# Fitting a nanobody to the strands of a DUF736 protein

A binding site made largely of β-strands poses a mixed chemical problem. On this DUF736 domain-containing protein from Hyphomicrobiales, hydrophobic and aromatic side chains lie among serines and charged groups. A binder has to cover the greasy surface without stranding polar atoms away from water.

The target: MATIGTFTRTDNGFTGSVKTLTLNVKSVKFVPAEGDTENGPDYRVFASNVEFGAAWKKQSDKGNTYLSVKLDDPSFAAPIYASLVEAEGEDLSLIWSRRRAANG

The starting nanobody: EVQLLESGGGEVQPGGSLRLSCAASGFTDFALAESWYRQAPGKQREWVSTIRFSGRIDYAESVKGRFTISRDNAKNTLYLQMSSLRAEDTAVYYCATEVLDFSSGPVKPYEYWGQGTLVTVKP

All structures and binding outcomes here are computed predictions, not measurements. Numbering is sequential along each chain rather than by an antibody scheme. Each mutant is built on, and compared with, the best design so far, called the incumbent.

## CDR1 and CDR2

The first mutant has threonine in place of Leu32, a CDR1 residue resting on target Val85. This edit should make binding weaker. No reliable pose emerges, perhaps because a shorter, more polar side chain covers the valine poorly.

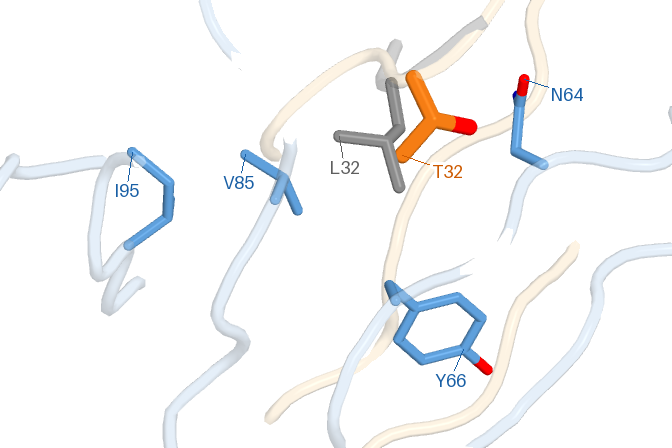
Binder Leu32 (old side chain, gray) and threonine (new, orange), with target Asn64, Tyr66, Val85 and Ile95 (blue). Only one of the repeated predictions is pictured each time, with dashes for its possible hydrogen bonds; only those that persist from model to model count as bonds in the text.

In CDR2, tyrosine goes in place of Ser54, which sits against target Glu86 and Ala87. When it is introduced, predicted binding weakens. The complex has no dependable arrangement, and the ring may not fit where serine does.

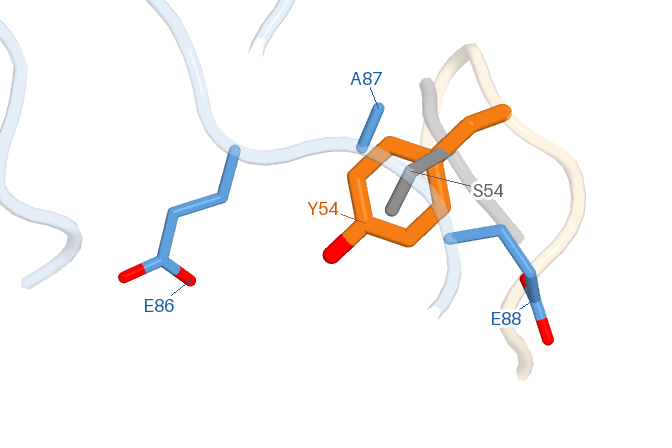
Tyrosine in place of Ser54, with target Glu86, Ala87 and Glu88.

Next come alanine in place of Phe53, which has no steady partner, and lysine in place of CDR3's Pro106, which grazes target Ser68 and Tyr81. Modelled binding goes down. Without a trustworthy pose, the contacts offer no explanation.

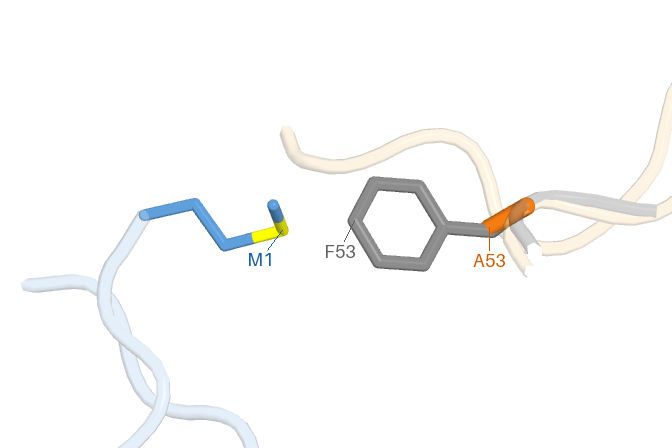
Alanine in place of Phe53, laid onto the incumbent's pose, with target Met1.

## CDR3 and the target's tyrosines

Valine in place of Gly105 comes with leucine in place of Pro109. The old CDR3 residues only brush target Tyr81 and Tyr66, respectively. Predicted affinity increases, and both edits enter the incumbent.

Val105 lies against target Tyr81 and Arg99, while Leu109 meets target Ser60 and Tyr66 and forms a backbone hydrogen bond to the latter. Added hydrophobic surface could help, as could the backbone NH that proline lacks, but the pair shares the credit.

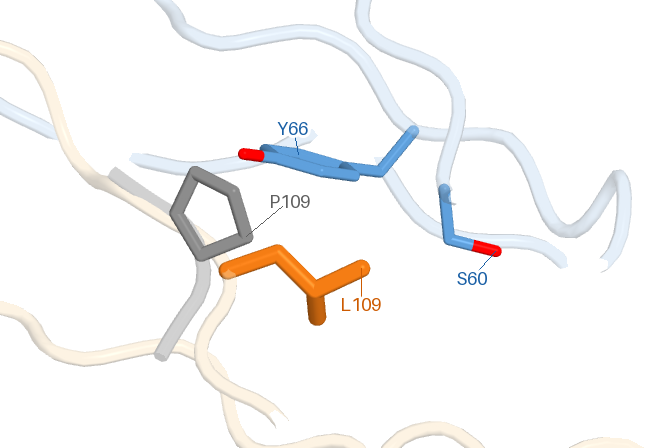
Leucine in place of Pro109, with target Ser60 and Tyr66.

Serine in place of Arg56, a CDR2 residue without a steady contact, joins isoleucine in place of Leu109, on target Ser60 and Tyr66. Binding should be about the same, so the incumbent stays. Ser56 is also unengaged, and Ile109 keeps the packing without the backbone hydrogen bond, suggesting that bond is dispensable.

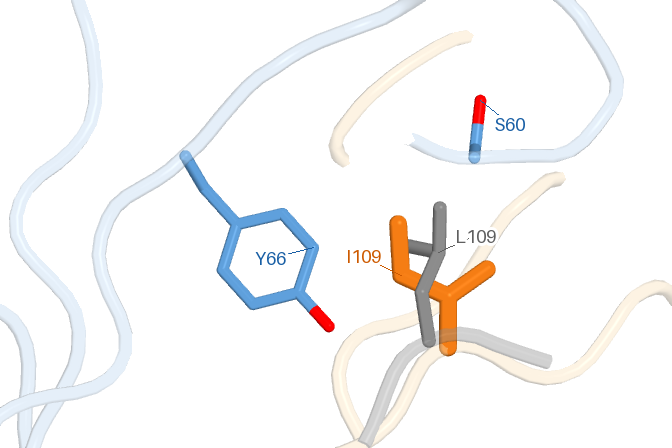
Isoleucine in place of Leu109, with target Ser60 and Tyr66.

## The central patch and its polar borders

Threonine in place of Ser54, beside target Glu86 and Ala87, accompanies tyrosine in place of Phe102. This CDR3 ring spans target Ala82, Ser83, Ile95, Trp96 and Ser97. With both introduced, computed binding is greatly weakened and the pose is uncertain. A buried tyrosine hydroxyl or threonine's extra methyl could be responsible.

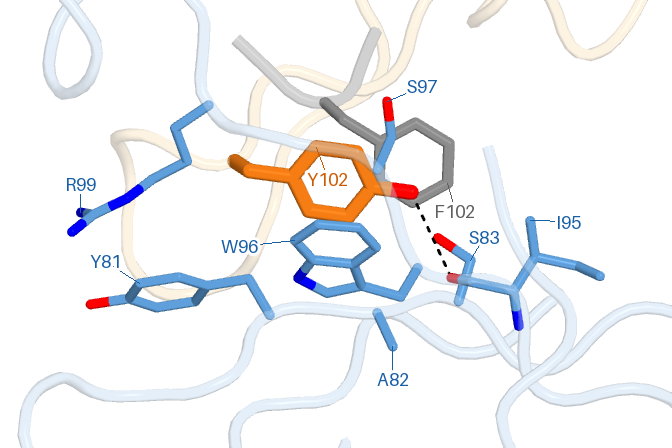
Tyrosine in place of Phe102, with target Ala82, Ser83, Ile95, Trp96 and Ser97.

Another mutant has alanine in place of Ser54, at the same Glu86 edge of the target, and leucine in place of Val105, on target Tyr81 and Arg99. Predicted binding drops sharply, with no convincing pose. Losing serine's hydroxyl may matter, but so may leucine's bulk.

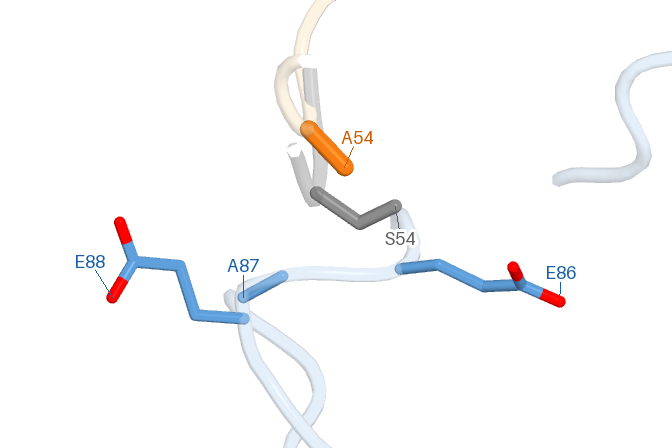
Alanine in place of Ser54, with target Glu86, Ala87 and Glu88.

Glycine goes in place of Glu98, which hydrogen-bonds to target Ser60 and Asn64, and aspartate in place of Glu111, which forms a salt bridge with target Lys62. Expected affinity falls far below the incumbent's, and the pose is unresolved. Deleting one CDR3 carboxylate and pulling back another plausibly disrupts this polar network.

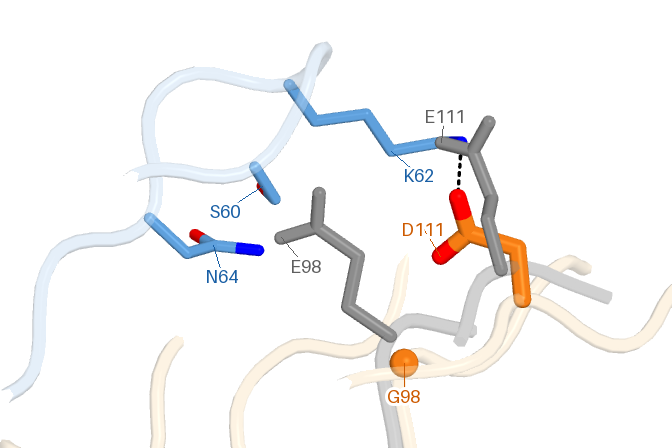
Glycine in place of Glu98 and aspartate in place of Glu111, with target Ser60, Lys62 and Asn64.

Tyrosines now stand in place of both Ser54, against target Glu86 and Ala87, and the unpartnered Arg56. Adding them should make binding much weaker. No firm pose results, consistent with the earlier tyrosine at 54, although the second ring's share is unknown.

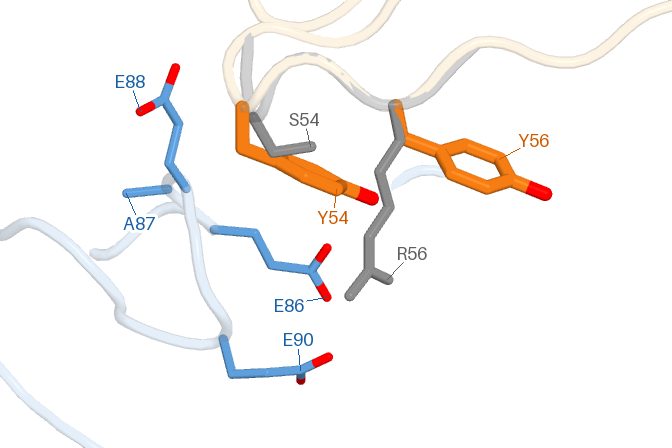
Tyrosines in place of Ser54 and Arg56, laid onto the incumbent's pose, with target Glu86, Ala87, Glu88 and Glu90.

Lysine in place of the unengaged Arg56 is paired with isoleucine in place of Val107. That CDR3 valine touches target Tyr81 and Ala82 and has a backbone hydrogen bond to target Ser68. When both are introduced, predicted binding improves, and this mutant becomes the incumbent.

Lys56 forms a salt bridge with target Glu86. Ile107 rests on target Ala82 and Ser83, with backbone bonds to target Tyr66 and Ser68. Elsewhere, framework Tyr37 gains a hydrogen bond to target Lys62, and binder Leu32 loses contact with target Tyr66. Charge pairing, a closer fit along the strands, or both could explain the gain.

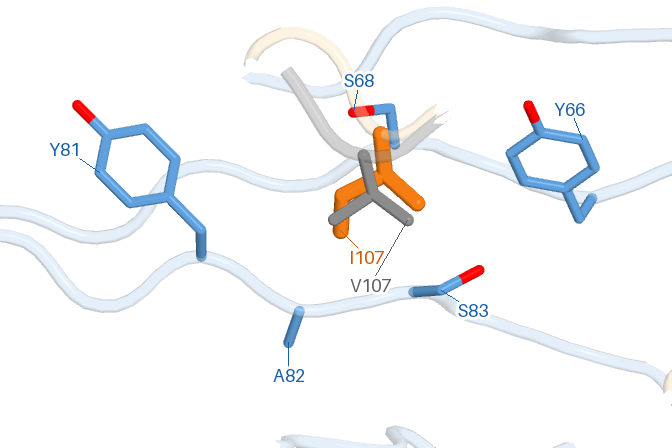
Isoleucine in place of Val107, with target Tyr66, Ser68, Tyr81, Ala82 and Ser83.

## The strand face and the target's tail

In CDR3, valine goes in place of Leu100, which leans on target Tyr66. Modelled binding goes down steeply. Val100 merely skims target Ser83, which binder Ile107 no longer touches, while binder Phe53 picks up target Ile95. Valine seems too short to reach the tyrosine.

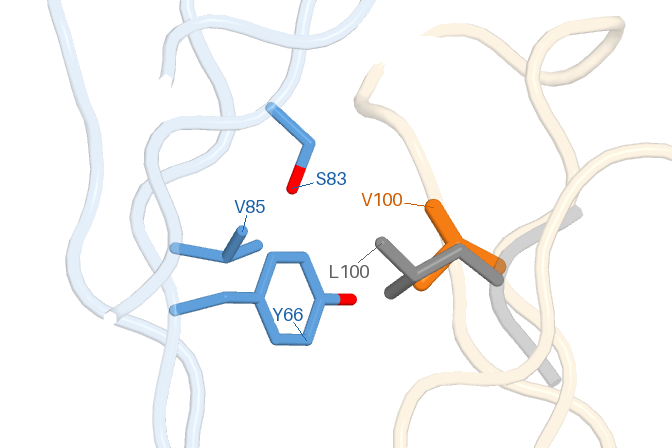
Valine in place of Leu100, with target Tyr66, Ser83 and Val85.

Threonine in place of Ser54, by target Glu86 and Ala87, returns alongside glycine in place of Val105, which now contacts target Tyr81. Computed affinity decreases greatly. There is no reliable pose, and this pair alone cannot show which edit is responsible.

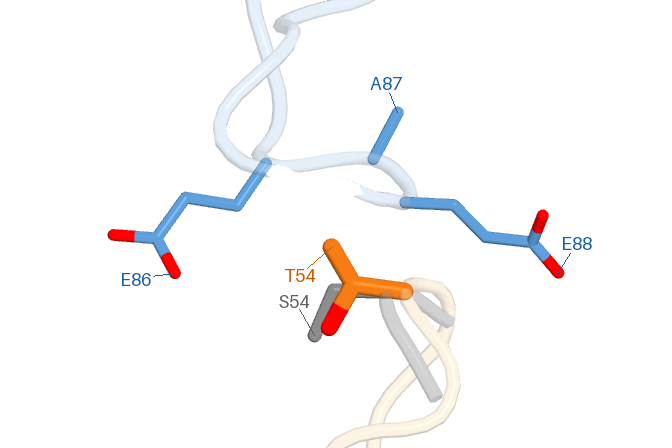
Threonine in place of Ser54, laid onto the incumbent's pose, with target Glu86, Ala87 and Glu88.

Valine in place of Leu32 shortens CDR1's contact with target Val85 but keeps it nonpolar. This should make binding much weaker. As with threonine, the pose is uncertain, suggesting that the position needs leucine's reach or shape as well as hydrophobicity.

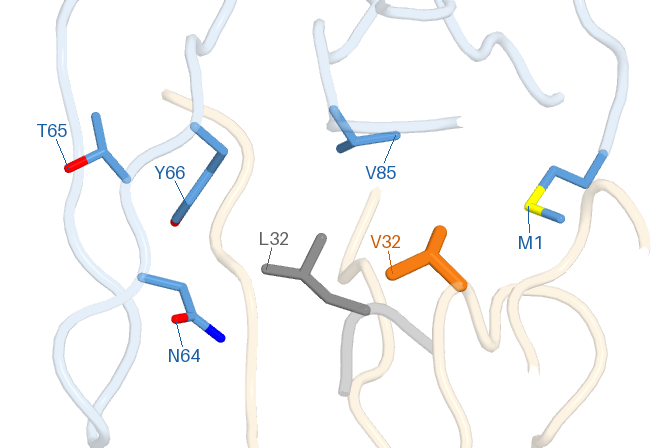
Valine in place of Leu32, with target Met1, Asn64, Tyr66 and Val85.

Tryptophan goes in place of Ser103, a CDR3 residue with a backbone hydrogen bond to target Arg99. With it, predicted binding is weakened. The indole spreads over target Arg99, Arg100 and Ala101, and binder Leu32 regains target Tyr66. Packing against a possibly mobile tail may bring little reward.

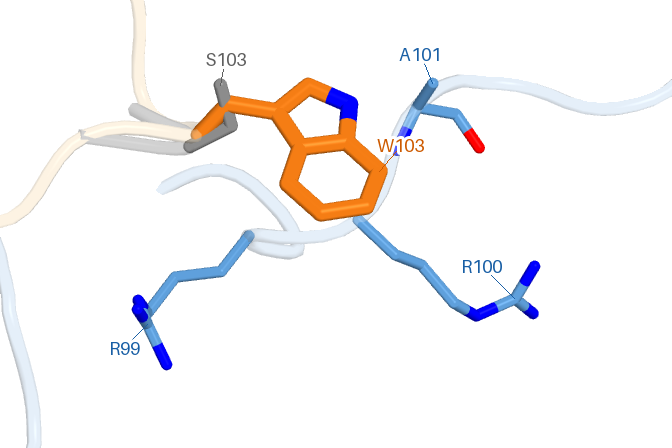
Tryptophan in place of Ser103, with target Arg99, Arg100 and Ala101.

Isoleucine in place of Leu100 changes the branching of the side chain on target Tyr66. Expected binding goes down. Ile100 keeps that contact and adds target Ser83, but binder Tyr37 loses its hydrogen bond to target Lys62, and binder Phe53 and Ile107 leave target Ala87 and Ser83, respectively. Branching near the backbone, shared with valine, may unsettle the surrounding fit.

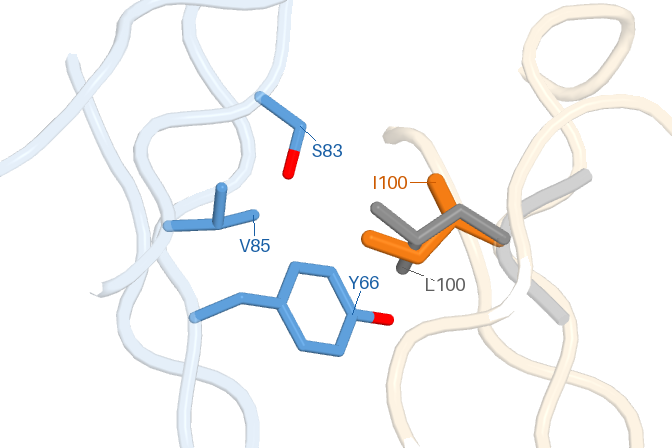
Isoleucine in place of Leu100, with target Tyr66, Ser83 and Val85.

Valine in place of Ser54, against target Glu86 and Ala87, comes with phenylalanine in place of Leu109, against target Ser60 and Tyr66. Predicted affinity is far lower than the incumbent's. No credible pose appears, and either larger side chain might crowd its site.

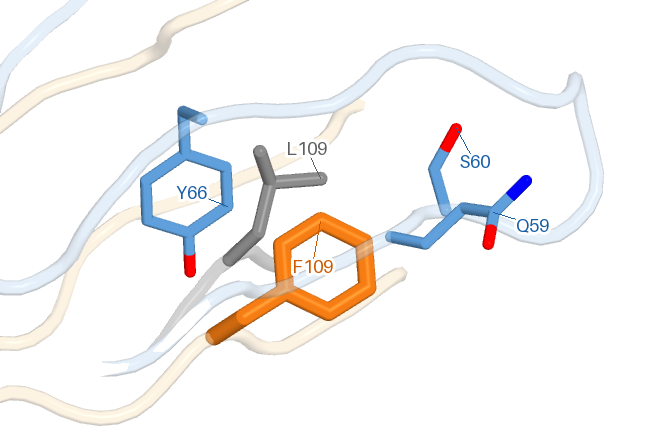
Phenylalanine in place of Leu109, with target Gln59, Ser60 and Tyr66.

## The middle of CDR3

Isoleucine in place of Phe102 removes the ring from target Ala82, Ser83 and Ile95 through Ser97. This should make binding far weaker. Ile102 keeps the latter stretch and touches target Met1, but leaves target Ala82 and Ser83.

Binder Asp101 and Ser103 gain contacts in the target's arginine-rich tail, while binder Ile107 loses its backbone hydrogen bonds and Tyr37 its bond to target Lys62. The flat ring probably bridges neighboring strands and helps keep CDR3 aligned.

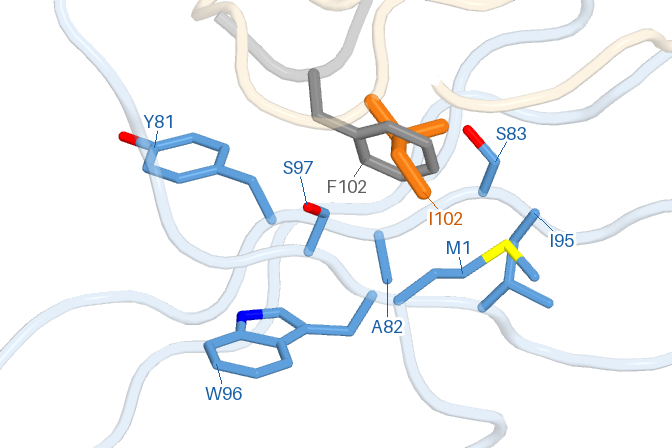
Isoleucine in place of Phe102, with target Met1, Ala82, Ser83, Ile95, Trp96 and Ser97.

Glycine in place of Val105 now comes alone, removing a side chain that rests on target Tyr81. Modelled binding improves, and the incumbent takes the edit. Gly105 hardly reaches the tyrosine, but binder Pro106 settles on it, Ser103 on target Arg99, and Ile107 on target Ser68. Binder Ile107 and Leu109 both lose backbone bonds to target Tyr66.

Glycine's flexibility may let its neighbors pack better. The result also implicates threonine at 54 in the steep predicted loss when it accompanies this same edit.

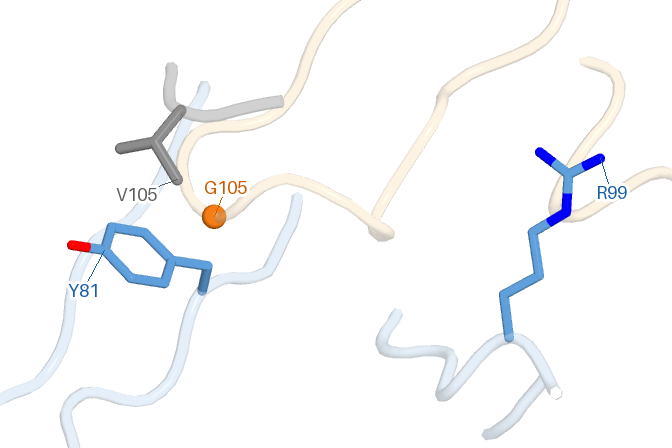
Glycine in place of Val105, with target Tyr81 and Arg99.

Asparagine in place of CDR1's Ser35, which grazes target Lys62, accompanies phenylalanine in place of Ser103, on target Arg99. Predicted binding goes down. Both positions keep their contacts, but binder Glu111 now lies near target Asp61. Repulsion between these acids may contribute, though neither edit is isolated.

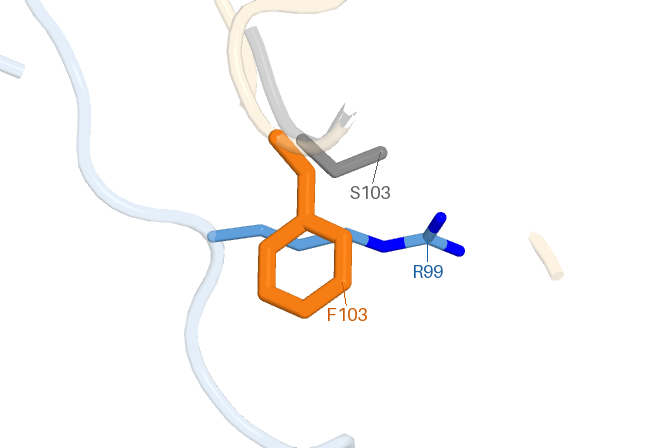
Phenylalanine in place of Ser103, with target Arg99.

## The whole interface

The best design has lysine in place of Arg56, isoleucine in place of Val107 and leucine in place of Pro109, with position 105 back at glycine. It is predicted to bind far better than the starting nanobody, through a confidently modelled interface.

Its sequence: EVQLLESGGGEVQPGGSLRLSCAASGFTDFALAESWYRQAPGKQREWVSTIRFSGKIDYAESVKGRFTISRDNAKNTLYLQMSSLRAEDTAVYYCATEVLDFSSGPIKLYEYWGQGTLVTVKP

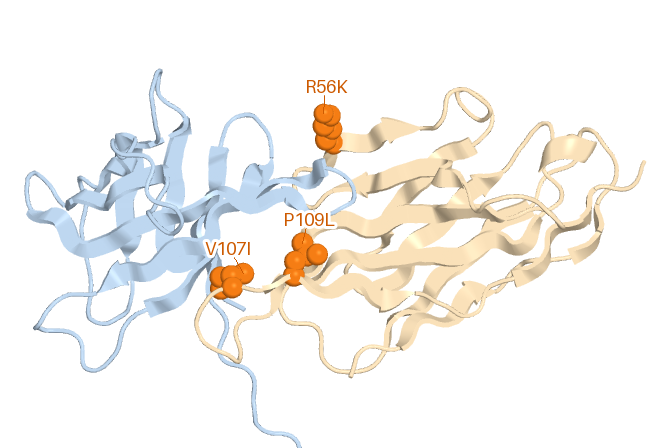
The final complex, with the target pale blue, the binder pale orange and side chains that differ from the start as orange spheres.

The predictions favor a binder whose CDR3 lays closely fitted hydrophobic groups across the strands. That means phenylalanine at 102 between target Ala82 and Trp96, leucine at 100 on target Tyr66, and isoleucine at 107 along target Tyr81 through Ser83, with a backbone bond to target Ser68. Leucine or isoleucine suits 109, although the gains involving 107 and 109 each come from paired edits. In CDR1, leucine at 32 covers target Val85.

Around that core, the predictions favor keeping Glu98 for target Ser60 and Asn64, and Glu111 for target Lys62, though these are only tested together. Lysine is compatible with position 56, but its salt bridge is absent from the final model. Small residues fare best at the margins: serine at 54 and 103, and glycine at 105.

The predictions disfavor branching near the backbone at 32 and 100, losing the ring at 102, and adding bulk at 54 or 103, even where a larger side chain touches more of the target.